# Editing an antibody against a Kutzneria carrier domain-containing protein

The target, a Kutzneria carrier domain-containing protein or one domain of it: MSSISEQTYQELASVILQCGGITVSIHRLSHRGTTFADIGVDSLGMLAVVRELEHRRRVDLGATAAQDCRTPHQLMSRLCEACDGEV

The starting antibody Fv: VH: QVQLVQSGAEVKKPGASVKVSCKASGYTYDLPYMSWVRQAPGQGIEWMGWIVPDFDSINYAQKVQGRVTMTTDRSTSTAYMDLRSLRSDDTAVYYCARKKISLFTPLSPERNKIVWGQGTTVTVSS VL: DVVMTQSPLSLPVTLGQPASISCRSSQSVVNGRGQTYLNWFQQRPGQSPRRLIYKVSNRDSGVPDRFSGSGSGTDFTLKISRVEAEDVGFYYCMQSLRGKATFGGGTKVEIK

The two are predicted to dock like this:
């Protein structure tokens, strides 16, 4: 039985590939120690990733999200706050 | 079909702590948005906080910040709300609520439903 | 903190007639992309809360179409087009912008 978190990291991997041409496994993305820098996503890449997530979810992650979110976990936490705080 | 079954009623003295459990039963545990609310007798609903355990994402209401801890145990599909330094105005029915999260693709209406626990009465009295 | 103010506090209605509940937020509950995080909940006597409406006007699955939500900015309305006996209970608006939720004080709907 697959975790819904695996599906979420599959979608993040898709965004990273689309925005930066970087292939990364969901295992690596979900590892708590992994930073975007470790994956090869630099500052400009983070702006593109954040913009694409905001577009897909039609949310605002804040002007500093690309700078504040150094890890996939931090980015997903920020996205959760923006998308599903409805109880 | 998922059900949330909460622990039984508690009677506590001021200054004590209470830990309310909320066990998901039925179909499988998934990526939950787990929320806790409470309702004092004759009063409206007050949000206490939420947790998304897969991302270690936690947010508490300011009124209970510092006194509450929300955790989960994946092996038992159980969420916990631990409220410390109880006061008489913490007397309430405590509810857990679970919702699926999709961070990239909108959920279908049936997957976007909120499931509620039955409530746990906590009475704080001298 | 965003304060949610409901009116009326008590709403006696005749079966089959419309009902309307207002909710006002102390701040905008609209994000930078135009999405509005305003929800409506029902609590029947002796039951857990139930969400009826999310993001102003979207009905949850299984919610009858006699329930509708509207509004923008800071002013929101829940309408019941024809009140039925099962609609008795409390109704709450709730905002959830930026990950912190605030409920209104509630409106008691009862049959005259």
């Amino acid at each position: 039985m697959s975790s819904i978190s695996e599906q979420t990291y599959q979608e993040l991997a898709s965004v990273i590939l689309q925005c930066g041409g970087i292939t990364v496994s969901i295992h690596r993305l979900s590892h708590r120690g992994t930073t975007f820098a470790d994956i090869g996503v630099d500052s400009l890449g983070m702006l593109a990733v954040v913009r694409e997530l905001e577009h897909r979810r039609r949310v605002d992650l804040g002007a500093t999200a690309a700078q504040d979110c150094r890890t996939p976990h931090q980015l997903m936490s920020r996205l959760c706050e923006a998308c599903d705080g409805e109880v | 079909q998922v059900q949330l079954v909460q622990s039984g009623a508690e009677v506590k003295k001021p200054g004590a702590s209470v830990k309310v459990s909320c066990k998901a039963s039925g179909y499988t545990y998934d990526l939950p948005y787990m929320s806790w609310v409470r309702q004092a007798p004759g009063q409206g609903i007050e949000w206490m906080g939420w947790i998304v355990p897969d991302f270690d994402s936690i947010n508490y209401a300011q009124k209970v910040q510092g006194r509450v801890t929300m955790t989960t145990d994946r092996s038992t599909s159980t969420a916990y709300m631990d409220l410390r330094s109880l006061r008489s105005d913490d007397t309430a029915v405590y509810y857990c609520a679970r919702k699926k999260i999709s961070l990239f693709t909108p959920l279908s209406p049936e997957r976007n439903k909120i499931v509620w626990g039955q409530g746990t009465t906590v009475t704080v009295s001298s | 903190d965003v304060v949610m103010t409901q009116s009326p506090l008590s709403l006696p209605v005749t079966l089959g007639q419309p009902a309307s509940i207002s909710c006002r937020s102390s701040q905008s509950v609209v994000n930078g992309r135009g999405q509005t995080y305003l929800n409506w909940f029902q609590q029947r006597p002796g039951q857990s809360p139930r969400r009826l409406i999310y993001k102003v006007s979207n009905r949850d699955s299984g919610v009858p179409d006699r329930f509708s939500g509207s509004g923008s900015g800071t002013d929101f309305t829940l309408k019941i087009s024809r009140v039925e006996a099962e609609d008795v209970g409390f109704y709450y608006c709730m905002q959830s912008l930026r990950g912190k939720a605030t409920f209104g004080g509630g409106t008691k709907v009862e049959i005259k």

The site spans target helices bearing Thr8, Met76 and Cys80, a charged stretch from Arg57 to Asp60, and a tail ending at Val87. All structures and effects on binding here are computed estimates, not measurements. Numbering is sequential along each chain, and the parent sequence is the best design so far.

## Light-chain Asn31His, Arg33Asn and Ser96Ala

Problem: Asn31 grazes target Arg58 through Asp60, Arg33 forms a salt bridge with target Glu54, and Ser96 hydrogen-bonds to target Gly85. What does replacing all three do?

Solution: The mutant is predicted to bind worse and is dropped. Its pose is uncertain, so the lost salt bridge is only a possible cause.

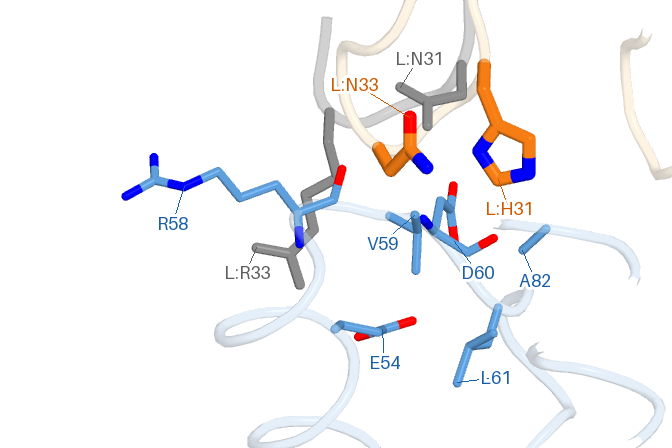
Light-chain Arg33Asn and Asn31His overlaid on the earlier pose near target Glu54 and Asp60, with old side chains gray, new ones orange and target residues blue. Each close-up shows one of several predicted models, with close polar atoms joined by dashes; the text goes by what most predictions agree on, which may be fewer bonds.

## Heavy-chain Arg111Glu

Problem: Arg111, in CDR-H3, has no stable contact with the target. Does reversing its charge matter?

Solution: The mutant comes out far ahead in the prediction and becomes the parent sequence. Glu111 makes no stable contact either, though heavy-chain Ser57 now meets target Cys80 and light-chain Arg51 bonds to target Glu86. The effect may be indirect, through loop shape or overall charge.

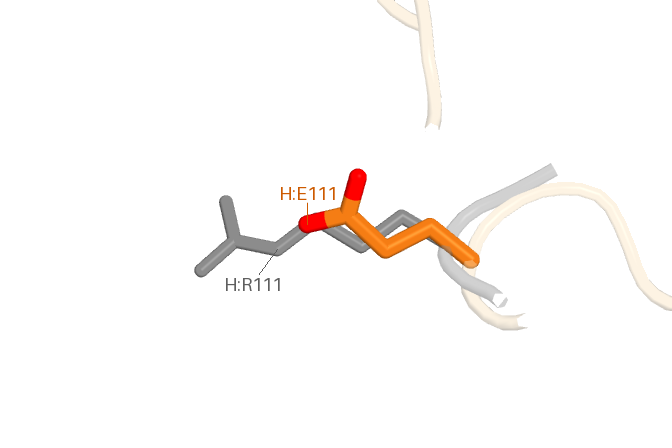
Heavy-chain Arg111Glu, with no target residue close enough to draw.

## Heavy-chain Leu31Ile

Problem: Leu31, in CDR-H1, makes no lasting target contact. How does its isomer fare?

Solution: The edit is predicted to be neutral and is not kept. Ile31 rests against target Ile4, but hydrogen bonds to target Ser2 and Val87 disappear elsewhere, perhaps cancelling the gain.

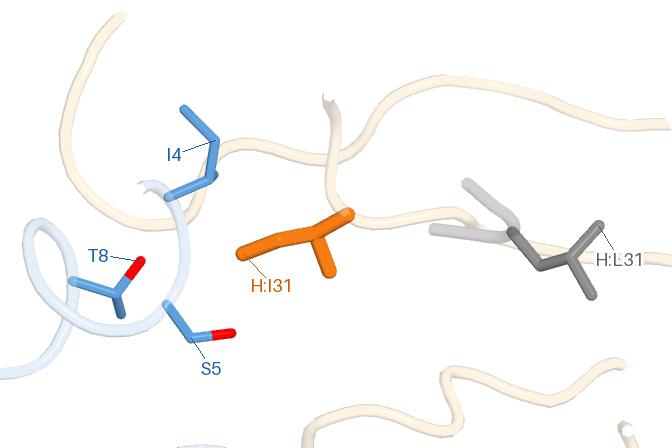
Heavy-chain Leu31Ile near target Ile4, Ser5 and Thr8, with the old binder overlaid on the new pose.

## Heavy-chain Asp56Asn

Problem: Asp56, in CDR-H2, forms a salt bridge with target Arg32. What happens with an amide of similar size?

Solution: The edit is predicted to be harmful, so Asp56 stays. Asn56 still touches Arg32 but cannot form the salt bridge, which suggests that the charge matters.

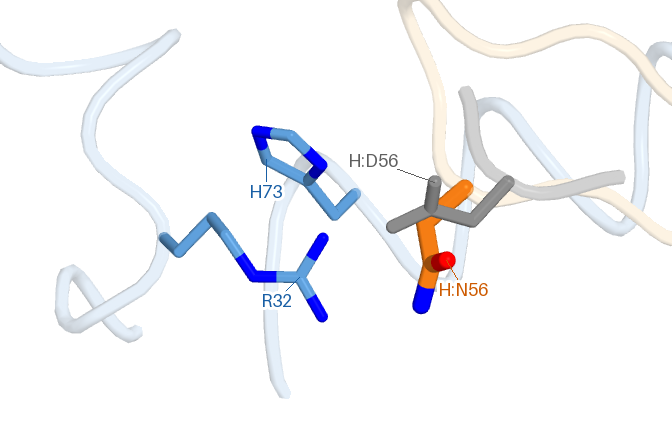
Heavy-chain Asp56Asn beside target Arg32 and His73.

## Heavy-chain Ser35Glu, Asp56Glu and Ser102Thr

Problem: Ser35 hydrogen-bonds to the backbone of target Val87, Asp56 pairs with target Arg32, and Ser102 brushes target Arg57. How do larger side chains compare?

Solution: Predicted binding is far worse, and the parent sequence stands. Glu56 keeps the salt bridge and the Thr102 backbone bonds to Arg57, but Glu35 loses Val87. Crowding of the target's tail is plausible, though no edit is isolated.

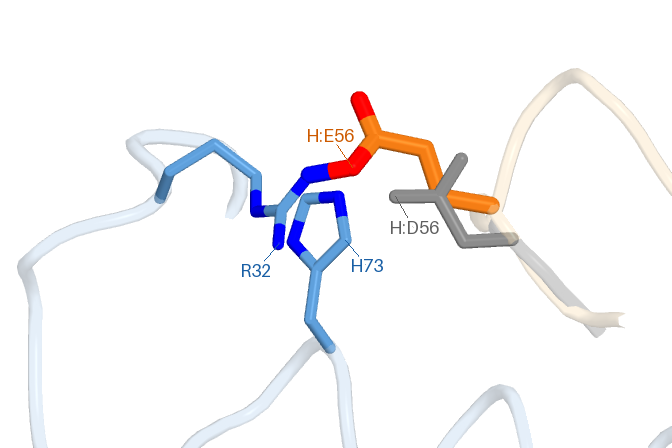
Heavy-chain Asp56Glu beside target Arg32 and His73.

## Heavy-chain Ser35Tyr and Asp56Thr

Problem: Ser35 holds target Val87, and Asp56 pairs with target Arg32. What follows from a ring at one position and a hydroxyl at the other?

Solution: The pair is predicted to be strongly deleterious and is discarded. Tyr35 bonds to target Asp84 instead of Val87, while Thr56 trades the salt bridge for a hydrogen bond. Either loss could contribute.

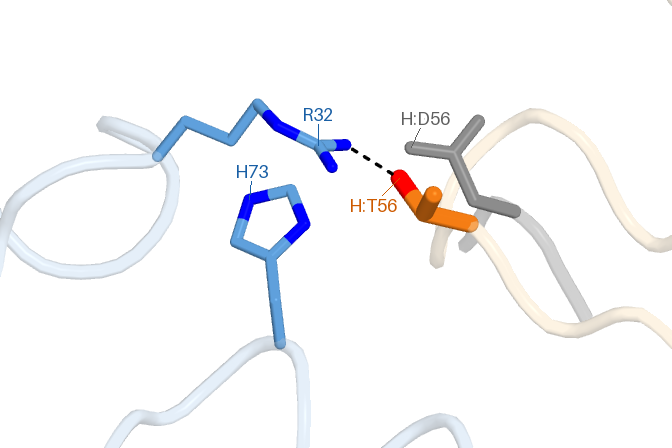
Heavy-chain Asp56Thr beside target Arg32 and His73.

## Heavy-chain Leu31Ile and light-chain Ser96Ala

Problem: Leu31 lacks a steady partner, and Ser96, in CDR-L3, now only grazes target Glu86. What do these edits do together?

Solution: They are predicted to be harmless but no improvement, so neither is kept. Ile31 meets target Ile4 and Ala96 lies against Glu86, apparently adding little.

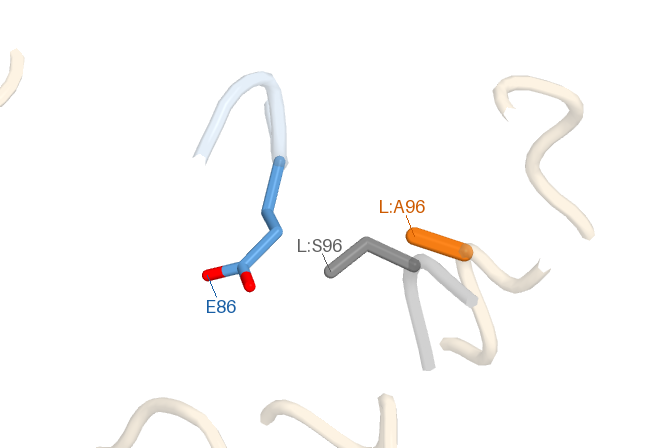
Light-chain Ser96Ala beside target Glu86.

## Heavy-chain Leu103Tyr

Problem: Leu103, in CDR-H3, nestles among target Thr8, Met76, Leu79 and Cys80. How does an aromatic side chain fare there?

Solution: This mutant falls far behind in the prediction, and Leu103 stays. Tyr103 touches target Ile4 and Thr8 but loses the other packing and a backbone bond to target Arg57. Tyrosine is probably too long and polar for this largely hydrophobic pocket.

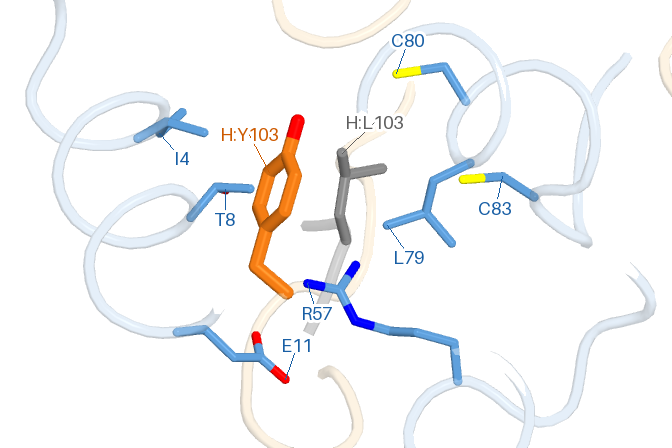
Heavy-chain Leu103Tyr among target Ile4, Thr8, Leu79 and Cys80.

## Heavy-chain Ser57Val and light-chain Tyr37Phe

Problem: Ser57 hydrogen-bonds to target Ser77 and touches target Cys80, while Tyr37 bonds to the backbone of target Ala82. What does removing both hydroxyls do?

Solution: The pair is predicted to be beneficial and joins the parent sequence. Val57 sits against Ser77 and Cys80, and Phe37 skims target Ala82 and Glu86. Nonpolar contact may serve better here than hydrogen bonds that compete with water, but neither edit can be credited alone.

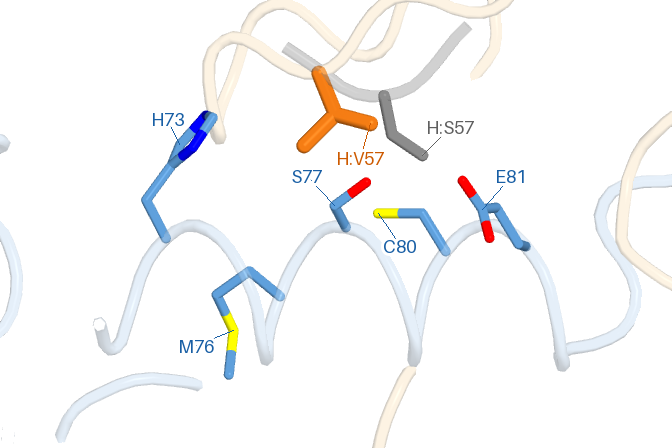
Heavy-chain Ser57Val near target Met76, Ser77 and Cys80.

## Light-chain Gly32Tyr

Problem: Gly32, in CDR-L1, bonds through its backbone to target Asp60. What is the effect of adding a large side chain?

Solution: The mutant is predicted to bind worse and is set aside. Tyr32 keeps the bond and leans on Asp60, which also gains a salt bridge from light-chain Arg98. These contacts do not explain the result; the loop may need glycine's flexibility.

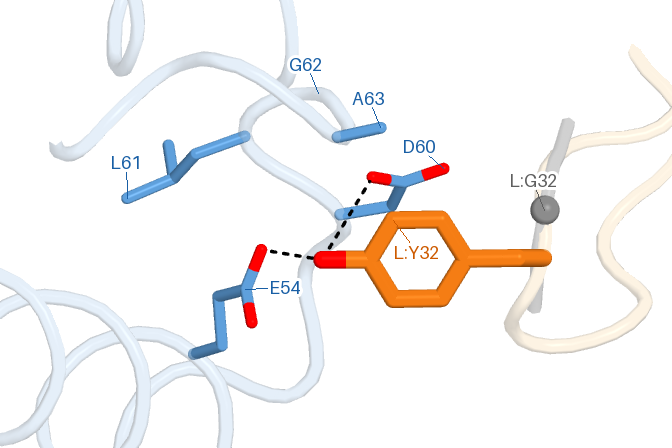
Light-chain Gly32Tyr near target Glu54, Asp60 and Leu61.

## Heavy-chain Leu31Ile with light-chain Asn31Asp and Ser96Ala

Problem: Heavy-chain Leu31 has no stable contact, while light-chain Asn31 and Ser96 touch target Asp60 and Glu86, respectively. How does this combination compare?

Solution: It comes out ahead in the prediction, and all three edits carry forward. Ile31 and heavy-chain Tyr29 meet target Ile4, Ala96 grazes Glu86, and Asp31 sits against Asp60 despite their like charges. The other two edits were neutral together, which points to Asn31Asp, although the parent sequence has since changed.

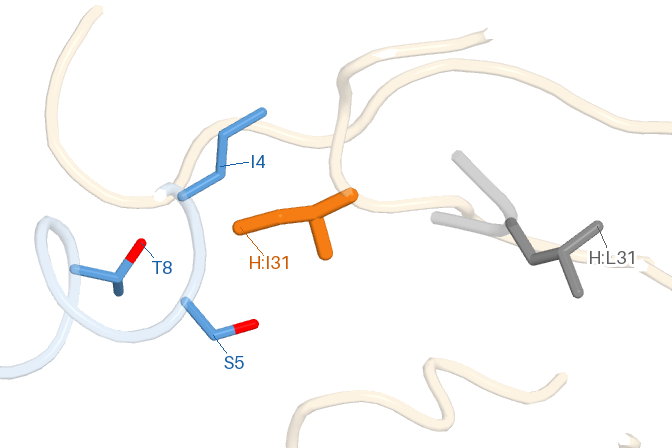
Heavy-chain Leu31Ile near target Ile4, Ser5 and Thr8, with the old binder overlaid on the new pose.

## Heavy-chain Tyr29Lys and Ile31Leu

Problem: Tyr29 and Ile31 both touch target Ile4, and Tyr29 hydrogen-bonds to target Ser3. What happens when lysine and leucine take over?

Solution: The edits are predicted to be deleterious and are dropped. Neither new residue keeps a stable contact, so a looser hold on the target's first helix is the likely cost.

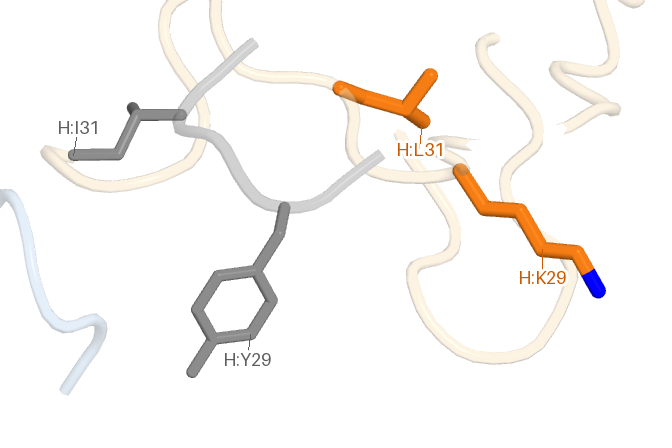
Heavy-chain Tyr29Lys and Ile31Leu, with the old binder overlaid on the new pose and no target residue close enough to draw.

## Heavy-chain Ile31Met, Asp54Phe and Pro106Arg

Problem: Ile31 touches target Ile4, Asp54 hydrogen-bonds to target Ser5, and Pro106 rests on target Arg57. How does the triple mutant fare?

Solution: It is predicted to bind far worse, leaving the parent sequence unchanged. Met31 still reaches Ile4, Phe54 swaps the hydrogen bond for contact with target Ser5 and Tyr9, and Arg106 approaches target Arg58. Charge repulsion, the lost bond or the loss of proline's rigidity could each contribute.

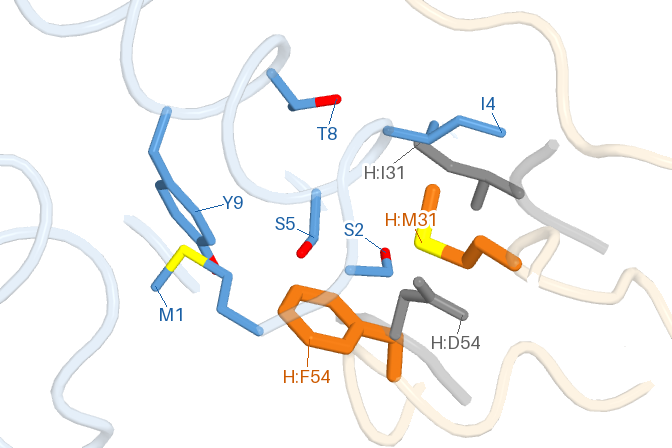
Heavy-chain Asp54Phe and Ile31Met near target Ile4, Ser5 and Tyr9.

## Light-chain Gly99Pro

Problem: Gly99, in CDR-L3, lightly touches target Glu81. What does stiffening this position do?

Solution: The edit is predicted to be very harmful, so Gly99 stays. Pro99 has no stable contact, and several heavy-chain contacts rearrange. Proline may force a loop shape that shifts the wider interface.

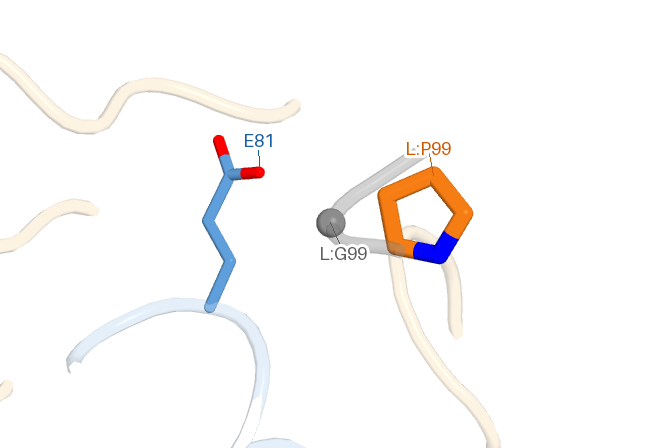
Light-chain Gly99Pro beside target Glu81.

## Light-chain Asp31Ser

Problem: Asp31 lies against target Asp60, another negative charge. How does a small, uncharged residue compare?

Solution: The mutant comes out far behind in the prediction, and Asp31 remains. Ser31 hardly reaches Asp60, and heavy-chain Pro106 loses target Arg57. The contacts explain so large a drop poorly; aspartate may help organize the antibody's own loops.

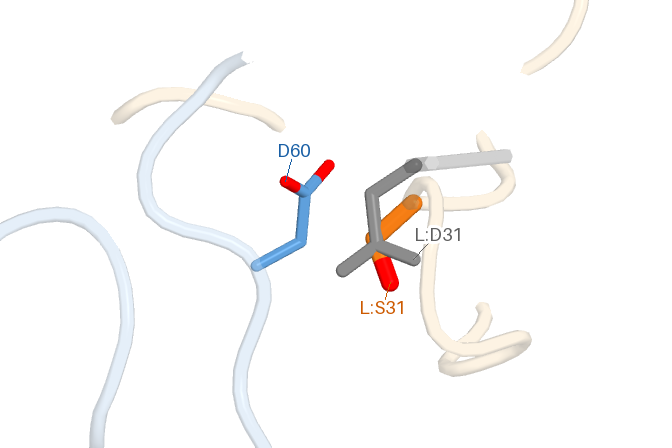
Light-chain Asp31Ser beside target Asp60.

## Heavy-chain Ser102Val and light-chain Arg98Leu

Problem: The Ser102 backbone bonds to target Arg57, while Arg98 holds target Asp60 by a salt bridge and a hydrogen bond. What do hydrophobic replacements do?

Solution: Predicted binding is worse, and neither edit is kept. Val102 retains the backbone bond, but Leu98 leaves Asp60 and only brushes target Glu81. The lost charge pair is the likelier cause, though it is not tested alone.

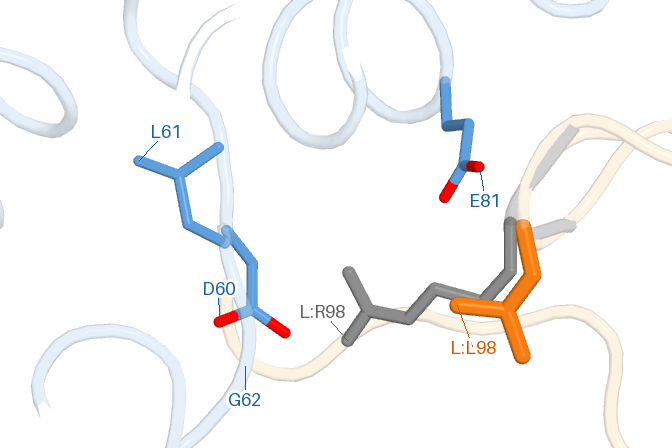
Light-chain Arg98Leu near target Asp60 and Glu81.

## The final design and what the target wants

The best design overall: VH: QVQLVQSGAEVKKPGASVKVSCKASGYTYDIPYMSWVRQAPGQGIEWMGWIVPDFDVINYAQKVQGRVTMTTDRSTSTAYMDLRSLRSDDTAVYYCARKKISLFTPLSPEENKIVWGQGTTVTVSS VL: DVVMTQSPLSLPVTLGQPASISCRSSQSVVDGRGQTFLNWFQQRPGQSPRRLIYKVSNRDSGVPDRFSGSGSGTDFTLKISRVEAEDVGFYYCMQALRGKATFGGGTKVEIK

It carries heavy-chain Leu31Ile, Ser57Val and Arg111Glu with light-chain Asn31Asp, Tyr37Phe and Ser96Ala. It is predicted to bind far better than the start, with a confidently modelled interface.

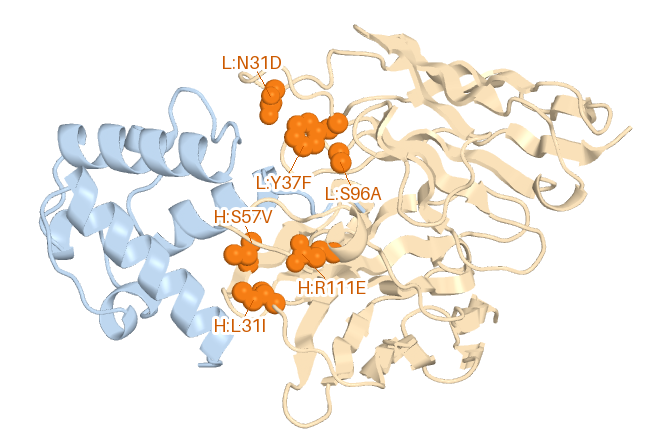
The final complex, with the target pale blue, the binder pale orange and side chains that differ from the start as orange spheres.

The predictions favor a nonpolar core, with heavy-chain Phe55, Val57, Leu103 and Phe104 covering the target helices around Thr8, Met76 and Cys80. Position 103 prefers leucine to tyrosine. Nearby, heavy-chain Tyr29 and Ile31 suit target Ile4. Target Val87 sits among hydrophobic residues from both chains, where heavy-chain Ser35 seems best left small.

Around the edges, the predictions favor light-chain Arg98 and, despite the like charge, light-chain Asp31 beside target Asp60. They also favor aspartate at heavy-chain 56, although its salt bridge to target Arg32 is absent from the final model, and glutamate over arginine at heavy-chain 111, which has no stable target contact. They argue against tyrosine at light-chain Gly32, proline at light-chain Gly99 and, less certainly, added positive charge near target Arg58.